# Swapping side chains on a minibinder for a cupin protein

An asparagine sits between an alanine and a proline in a loop of our target, a cupin domain-containing protein from Flavobacterium. Its side chain can both donate and accept hydrogen bonds, and our 93-residue minibinder starts out lying against it. All structures and binding effects here are computed, not measured, and may be mistaken.

Target sequence: MFKEILQKLENAANPVAQVVQNTSCSKVLVIAFKKGMILKEHKTDVSAKLLVIKGNVIYKEENQQKELFLYDEQEIPVAVLHSVEALEDSLCLLFKG

Starting binder: SNPYYARLPKDEFIKMTKDHMDDVKSPRGKRVILELAKVVEKSPEGKFIFKDLLQIARELAKKNGVSDKVFEQIKDLLENVRNMHSAFSSDDQ

Predicted starting complex, target first:
Amino acid sequence: MFKEILQKLENAANPVAQVVQNTSCSKVLVIAFKKGMILKEHKTDVSAKLLVIKGNVIYKEENQQKELFLYDEQEIPVAVLHSVEALEDSLCLLFKG
Amino acid sequence: SNPYYARLPKDEFIKMTKDHMDDVKSPRGKRVILELAKVVEKSPEGKFIFKDLLQIARELAKKNGVSDKVFEQIKDLLENVRNMHSAFSSDDQ
């Protein structure tokens, strides 16, 4: 799984996402970034939590931003435009729901 | 739920495929992405089954003389778009 994501990331220009768990009760994704990649501005219609498991990223909302380091968590509220920029090669887990 | 049958909203699909277009390095491959977005934009449908989007992409790739390597880049882009939608949308059960 992570080997496959890293292989796809090697030649990508944008972050790569892959589902790592998908049950009726939970969904977890990994999002992989090379340094400088941006998960471009978007919004969610379901709440989520972002967890940094490698590297560090900047989480940006319209009026604020926060740097997230290894093991930092960030709640992503419903209907708020946000983006994520990788300051280093990074891996994030996304817990949906 | 089976990822081949994931349903993708029209406007979100168009935006995301254009946002990720630089994942496809070939000019002909980029043309396939733009043509796919145009087909989706002109359709009266509001949502699209991922399997059908892949089939349209394969037909456009053939029409444009796109290599298997470039088509794999297109497929990876489309799978990534589906996965990004899955991350942030409540309608992906």

That asparagine is the target's Asn14, and the binder meets it with helix 1. The binder's helix 4 runs across the target's strands and leads into a short tail. Each candidate makes its swaps on the best design so far.

## Asp22 to Gln and Met84 to Val

Swapping Asp22 to Gln in helix 1 and Met84 to Val in helix 4 gives a far poorer predicted binder. Originally, Asp22 hydrogen-bonds to the target's Asn14, while Met84 rests against the target's Pro15, Ala17 and Leu39. The candidate has no reliable placement, and either swap could be responsible.

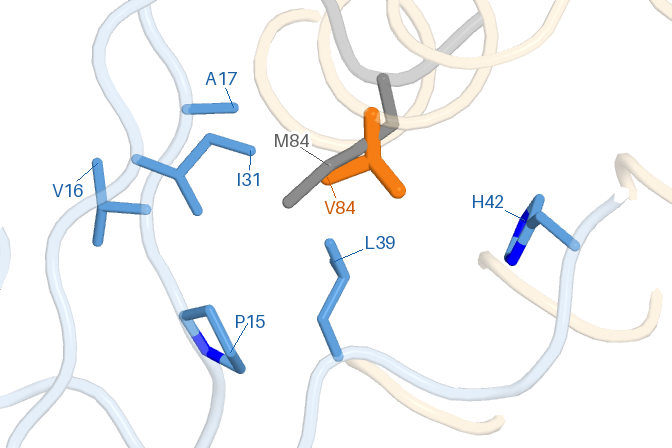
Binder Met84 (gray) to Val (orange), with target residues in blue, including Pro15, Ala17 and Leu39. The close-ups each come from a single predicted structure, whose polar contacts are dashed; the discussion ignores those that don't recur across predictions.

## Asp23 to Ile

With Asp23 to Ile in helix 1, the design comes out far behind in the prediction. Aspartate hydrogen-bonds to the backbone of the target's Ala13 and Asn14, and to the Asn14 side chain. Isoleucine's side chain cannot, which may explain why no dependable complex emerges.

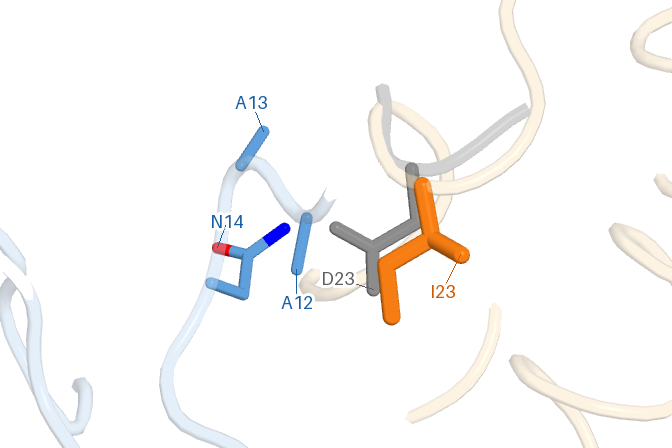
Asp23 to Ile, overlaid on the earlier pose beside target Ala12, Ala13 and Asn14.

## Asp92 to Asn

Changing Asp92 to Asn in the tail leaves the ranking about level. A salt bridge to the target's Lys27 fades to a glancing contact, while binder Ser89 gains a hydrogen bond to the target's Asp45. The bridge seems dispensable or easily offset. The starting design stays.

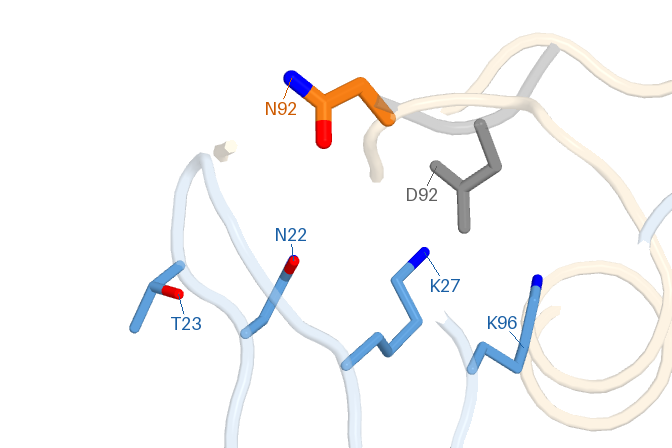
Asp92 to Asn, with target Asn22, Lys27 and Lys96.

## Ser89 to Asn

Ser89 to Asn, also in the tail, makes little predicted difference and is set aside. Asparagine keeps the backbone hydrogen bond to the target's Lys96 and adds contact with its Asp45. Binder Asp91 takes over the salt bridge to target Lys27, and binder Phe88 loses a hydrogen bond to target Thr44, so gains and losses may cancel.

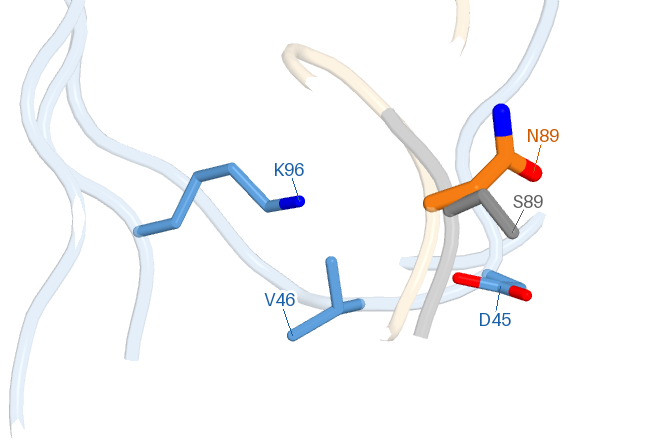
Ser89 to Asn, with target Asp45, Val46 and Lys96.

## Asp23 to Leu

The calculation strongly disfavors Asp23 to Leu. Leucine resembles aspartate in shape but has no side-chain oxygens to bond with the target's Asn14 loop, and the binder's position becomes uncertain. Shape alone appears insufficient.

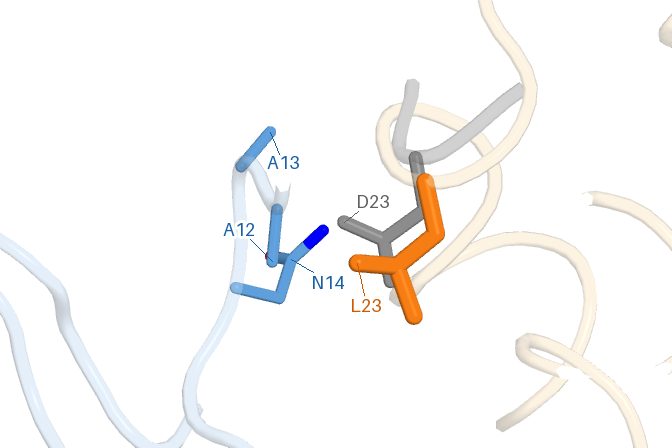
Asp23 to Leu, overlaid on the earlier pose beside target Ala13 and Asn14.

## Asp76 to Lys

Reversing a charge in helix 4, Asp76 to Lys ranks about the same. Aspartate only grazes the target's Lys8, and the new lysine finds no lasting partner. Binder Glu79 also loses its salt bridge to that target residue, apparently at little net cost. The swap is not kept.

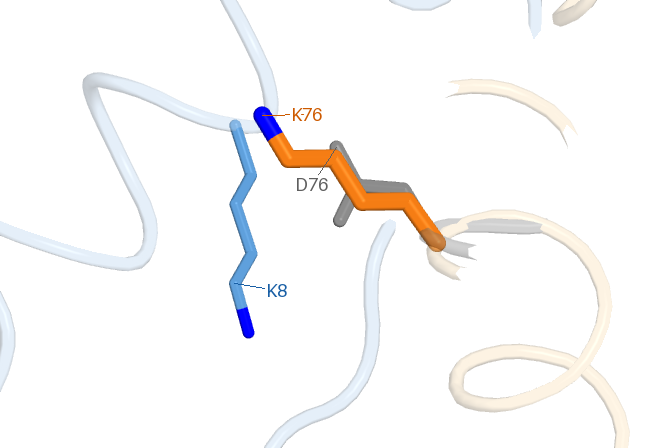
Asp76 to Lys, with target Lys8.

## Asp23 to Phe

The Asp23 to Phe candidate is predicted to bind far worse. It finds no convincing position on the target, plausibly because a bulky ring cannot replace aspartate's hydrogen bonds to the target's Ala13 and Asn14.

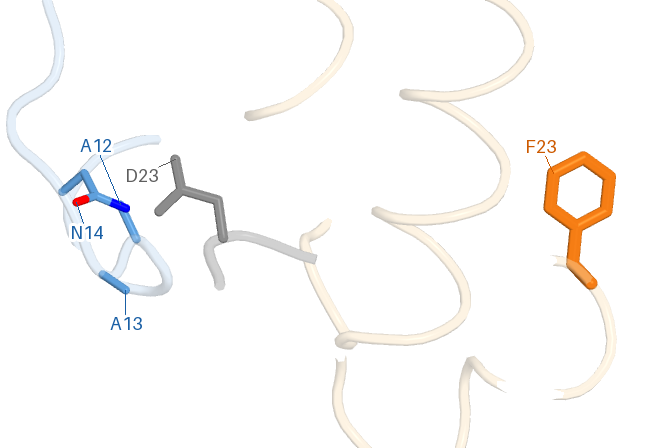
Asp23 to Phe, overlaid on the earlier pose beside target Ala13 and Asn14.

## Phe48 to Val

Phe48 to Val, in the binder's second strand, roughly ties in the prediction. Neither side chain touches the target consistently, which fits the outcome despite small contact changes elsewhere. We still carry the starting design forward.

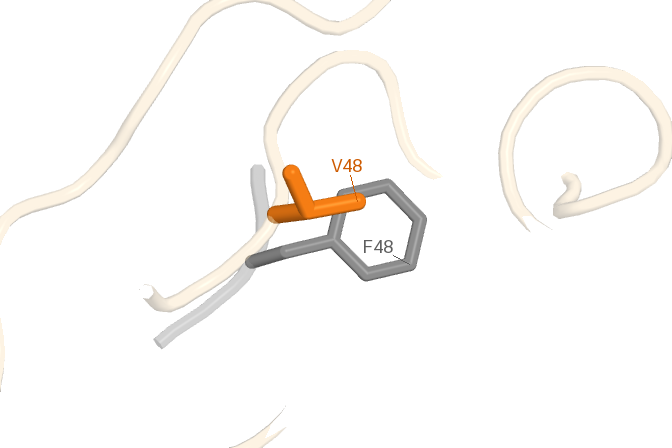
Phe48 to Val, with no target residue near enough to draw.

## His20 to Tyr

Swapping His20 to Tyr in helix 1 puts the candidate ahead in the prediction. Tyrosine preserves histidine's contact with the target's Asn14 and also reaches its Lys40, lying against it and hydrogen-bonding to its backbone. The longer, hydroxyl-tipped side chain may help by spanning both loops. This becomes the best design so far.

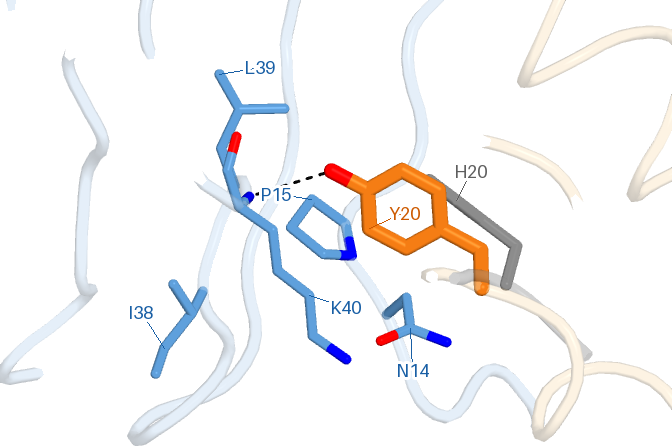
His20 to Tyr, with target Asn14, Pro15 and Lys40.

## Asp23 to Asn and Phe88 to Ala

Together, Asp23 to Asn and Phe88 to Ala rank far worse, leaving no trustworthy model of the complex. The first swap removes the charge facing the target's Asn14. The second removes a helix 4 ring nestled among the target's Leu39, His42, Thr44, His82 and Leu94. This candidate cannot separate their effects.

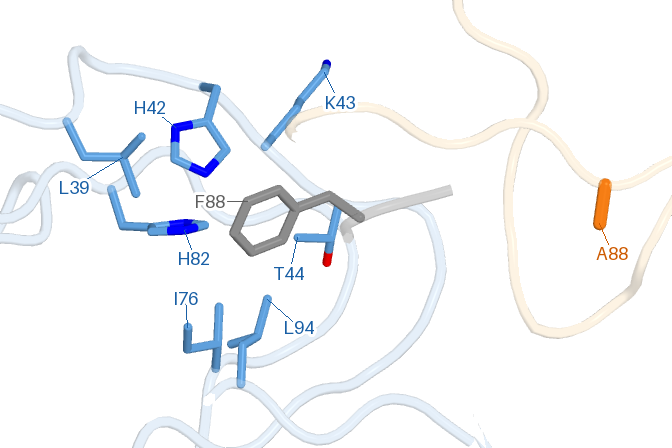
Phe88 to Ala, overlaid on the earlier pose among target Leu39, His42, His82 and Leu94.

## Ala87 to Gly

Ala87 to Gly is disfavored by the calculation. Alanine's methyl group sits against the target's Leu29, whereas glycine makes backbone hydrogen bonds to the target's Lys27 and Asp45. The binder shifts, and its Phe88 leaves the target's His42 and Thr44. Losing the methyl may both loosen helix 4 and unseat it.

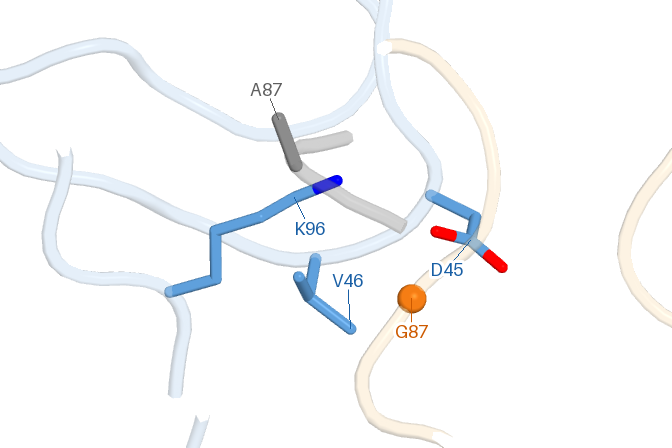
Ala87 to Gly, with the old binder overlaid on the new pose near target Asp45, Val46 and Lys96.

## Leu77 to Met and Asn83 to Leu

Leu77 to Met and Asn83 to Leu, both in helix 4, yield a better predicted binder. Position 77 has no persistent target contact either way. Position 83 trades a hydrogen bond to the target's Ala17 backbone for contact with its Leu29, and binder Met84 gains the target's Val16 and Ile31.

Added nonpolar packing may outweigh the losses, which include binder Tyr20's contacts with target Lys40. Neither swap can be credited alone, and both join Tyr20 in the best design so far.

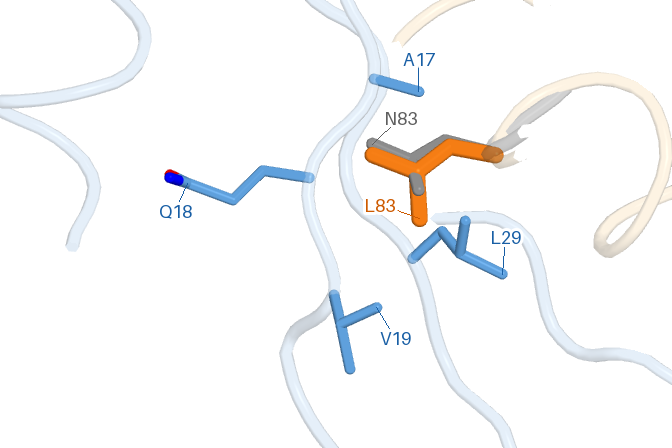
Asn83 to Leu, with target Ala17, Val19 and Leu29.

## Ile14 to Val and His85 to Tyr

The ranking hardly moves with Ile14 to Val in helix 1 and His85 to Tyr in helix 4. Neither position engages the target steadily, before or after. Some neighboring contacts lapse without an evident penalty, and the pair is dropped.

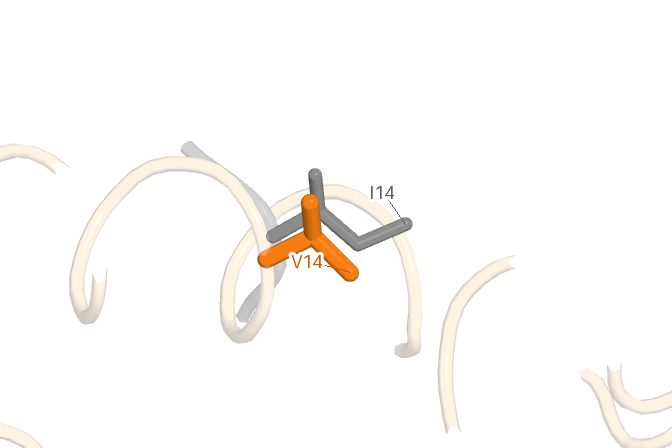
Ile14 to Val, with no target residue near enough to draw.

## Asp23 to Ala

Trimming Asp23 to Ala makes a much poorer predicted binder. Alanine merely brushes the target's Ala13 and Asn14, and the hydrogen bonds disappear. Since even a small replacement suffers, lost polar contacts look a likelier common cause than crowding.

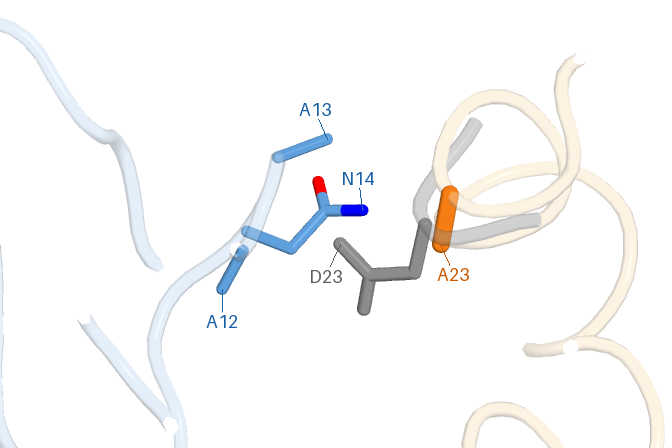
Asp23 to Ala, with target Ala12, Ala13 and Asn14.

## Asp19 to Asn

In helix 1, Asp19 to Asn comes out behind in the prediction. The residue still leans on the target's Lys40 but loses its backbone hydrogen bond to it, and binder Ser86 loses its bond to target Lys27. A negative charge may help hold this helix beside Lys40.

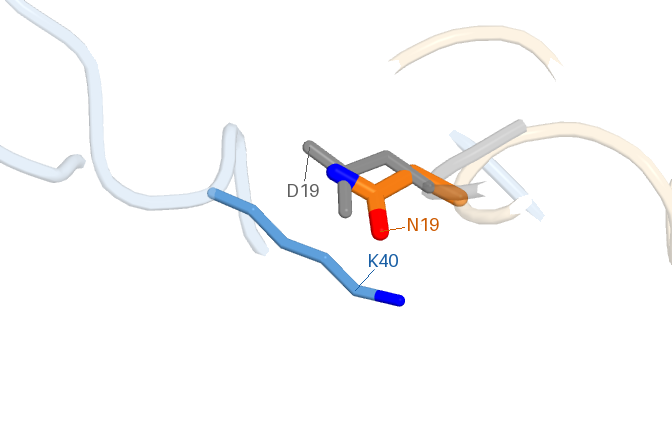
Asp19 to Asn, with target Lys40.

## Tyr20 to Arg and Leu83 to Glu

Pairing Tyr20 to Arg with Leu83 to Glu is heavily disfavored by the calculation. Arginine and glutamate gain hydrogen bonds to the target's backbone, at Pro15 and Val19 respectively. However, position 83 loses the target's Leu29, and binder Met84 loses the target's Pro15 and Val16. A charge on this nonpolar patch could be costly, though either swap may contribute.

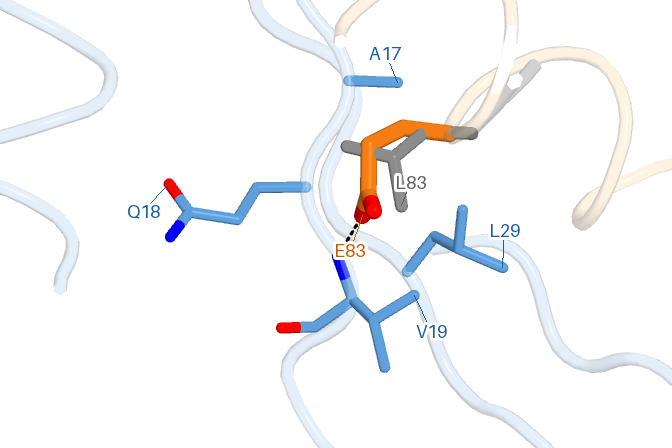
Leu83 to Glu, with target Ala17, Val19 and Leu29.

## Asp23 to Asn

On its own, Asp23 to Asn ranks far worse, and the binder cannot be placed with confidence. Asparagine is nearly aspartate's size, but it is neutral and replaces an accepting oxygen with a donor group. The target's Asn14 loop seems to need the carboxylate itself. The earlier pairing therefore tells us little about binder Phe88.

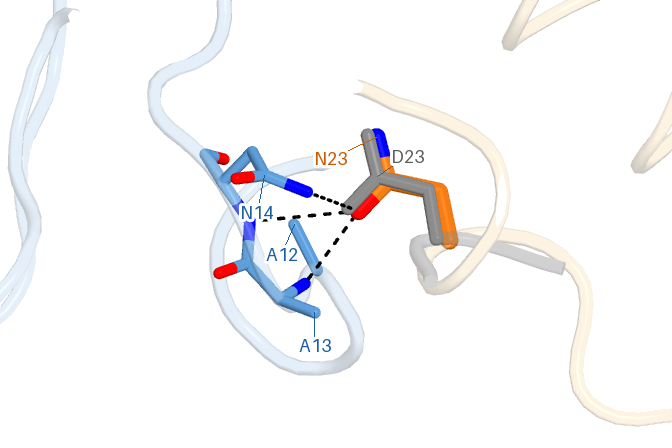
Asp23 to Asn, with target Ala12, Ala13 and Asn14.

## Ser86 to Tyr

With Ser86 to Tyr in helix 4, the candidate is predicted to bind far better. Serine's hydrogen bond to the target's Lys27 goes, while the backbone bond to its Lys96 remains. Tyrosine lies against the target's Val19, Leu29 and Lys96 and hydrogen-bonds to its Asn22. A ring with a polar tip seems well suited to this nonpolar surface and its polar edge. The swap is kept.

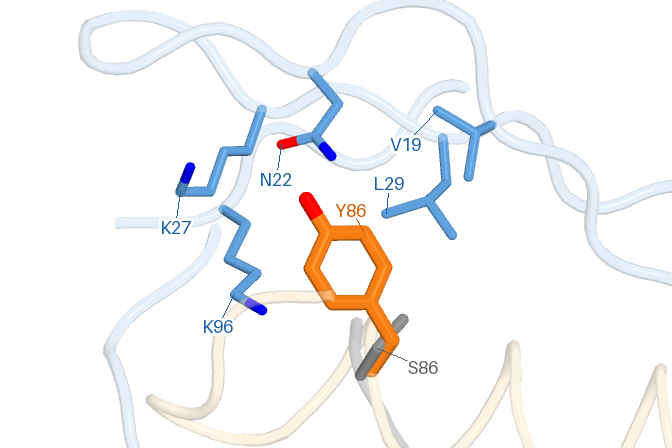
Ser86 to Tyr, with target Val19, Asn22, Leu29 and Lys96.

## Asp23 to Met and Ala87 to Met

Asp23 to Met with Ala87 to Met falls far behind in the prediction. Binder Met87 keeps the target's Leu29 and adds its Ala17, Ile31 and Leu94. Binder Met23 touches target Ala12 without aspartate's hydrogen bonds, and helix 1 rearranges its contacts. Earlier candidates make position 23 the likely culprit, leaving the value of Met87 unknown.

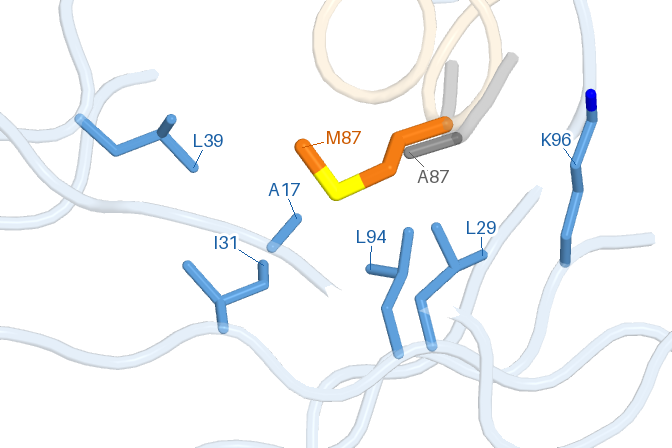
Ala87 to Met, with target Ala17, Leu29, Ile31 and Leu94.

## What this target wants

The best design overall combines His20 to Tyr, Leu77 to Met, Asn83 to Leu and Ser86 to Tyr. It ranks far better than the start, with a confidently predicted interface.

Final binder: SNPYYARLPKDEFIKMTKDYMDDVKSPRGKRVILELAKVVEKSPEGKFIFKDLLQIARELAKKNGVSDKVFEQIKDMLENVRLMHYAFSSDDQ

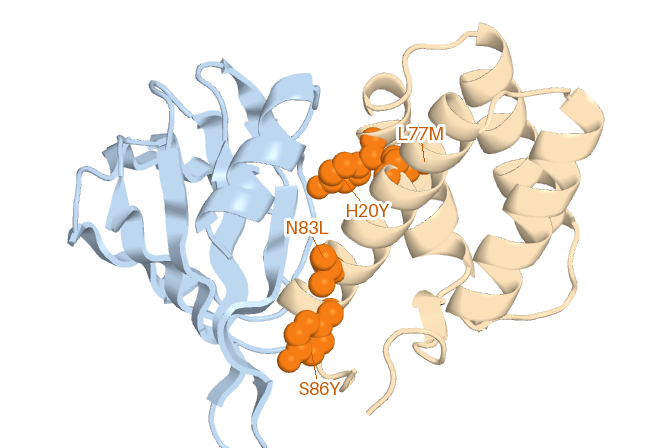
The final complex, with the target pale blue, the binder pale orange and the changed side chains as orange spheres.

On the binder's helix 1, the predictions favor aspartate at 23 above all, hydrogen-bonded to the target's Ala13 and Asn14. They also prefer aspartate to asparagine at 19, beside target Lys40, and tyrosine to histidine at 20.

On helix 4, they favor largely nonpolar coverage of the target's strands. Tyrosine at 86 brings the largest predicted gain, and leucine at 83 is favored in company with methionine at 77. Ala87 sits on the target's Leu29, while binder Met84 and Phe88 make broad contacts, though neither is tested alone.

The tail swaps and those away from the interface offer little. The calculation argues against replacing Asp23, even with asparagine, against glycine at 87 and, less certainly, against a charge at 83.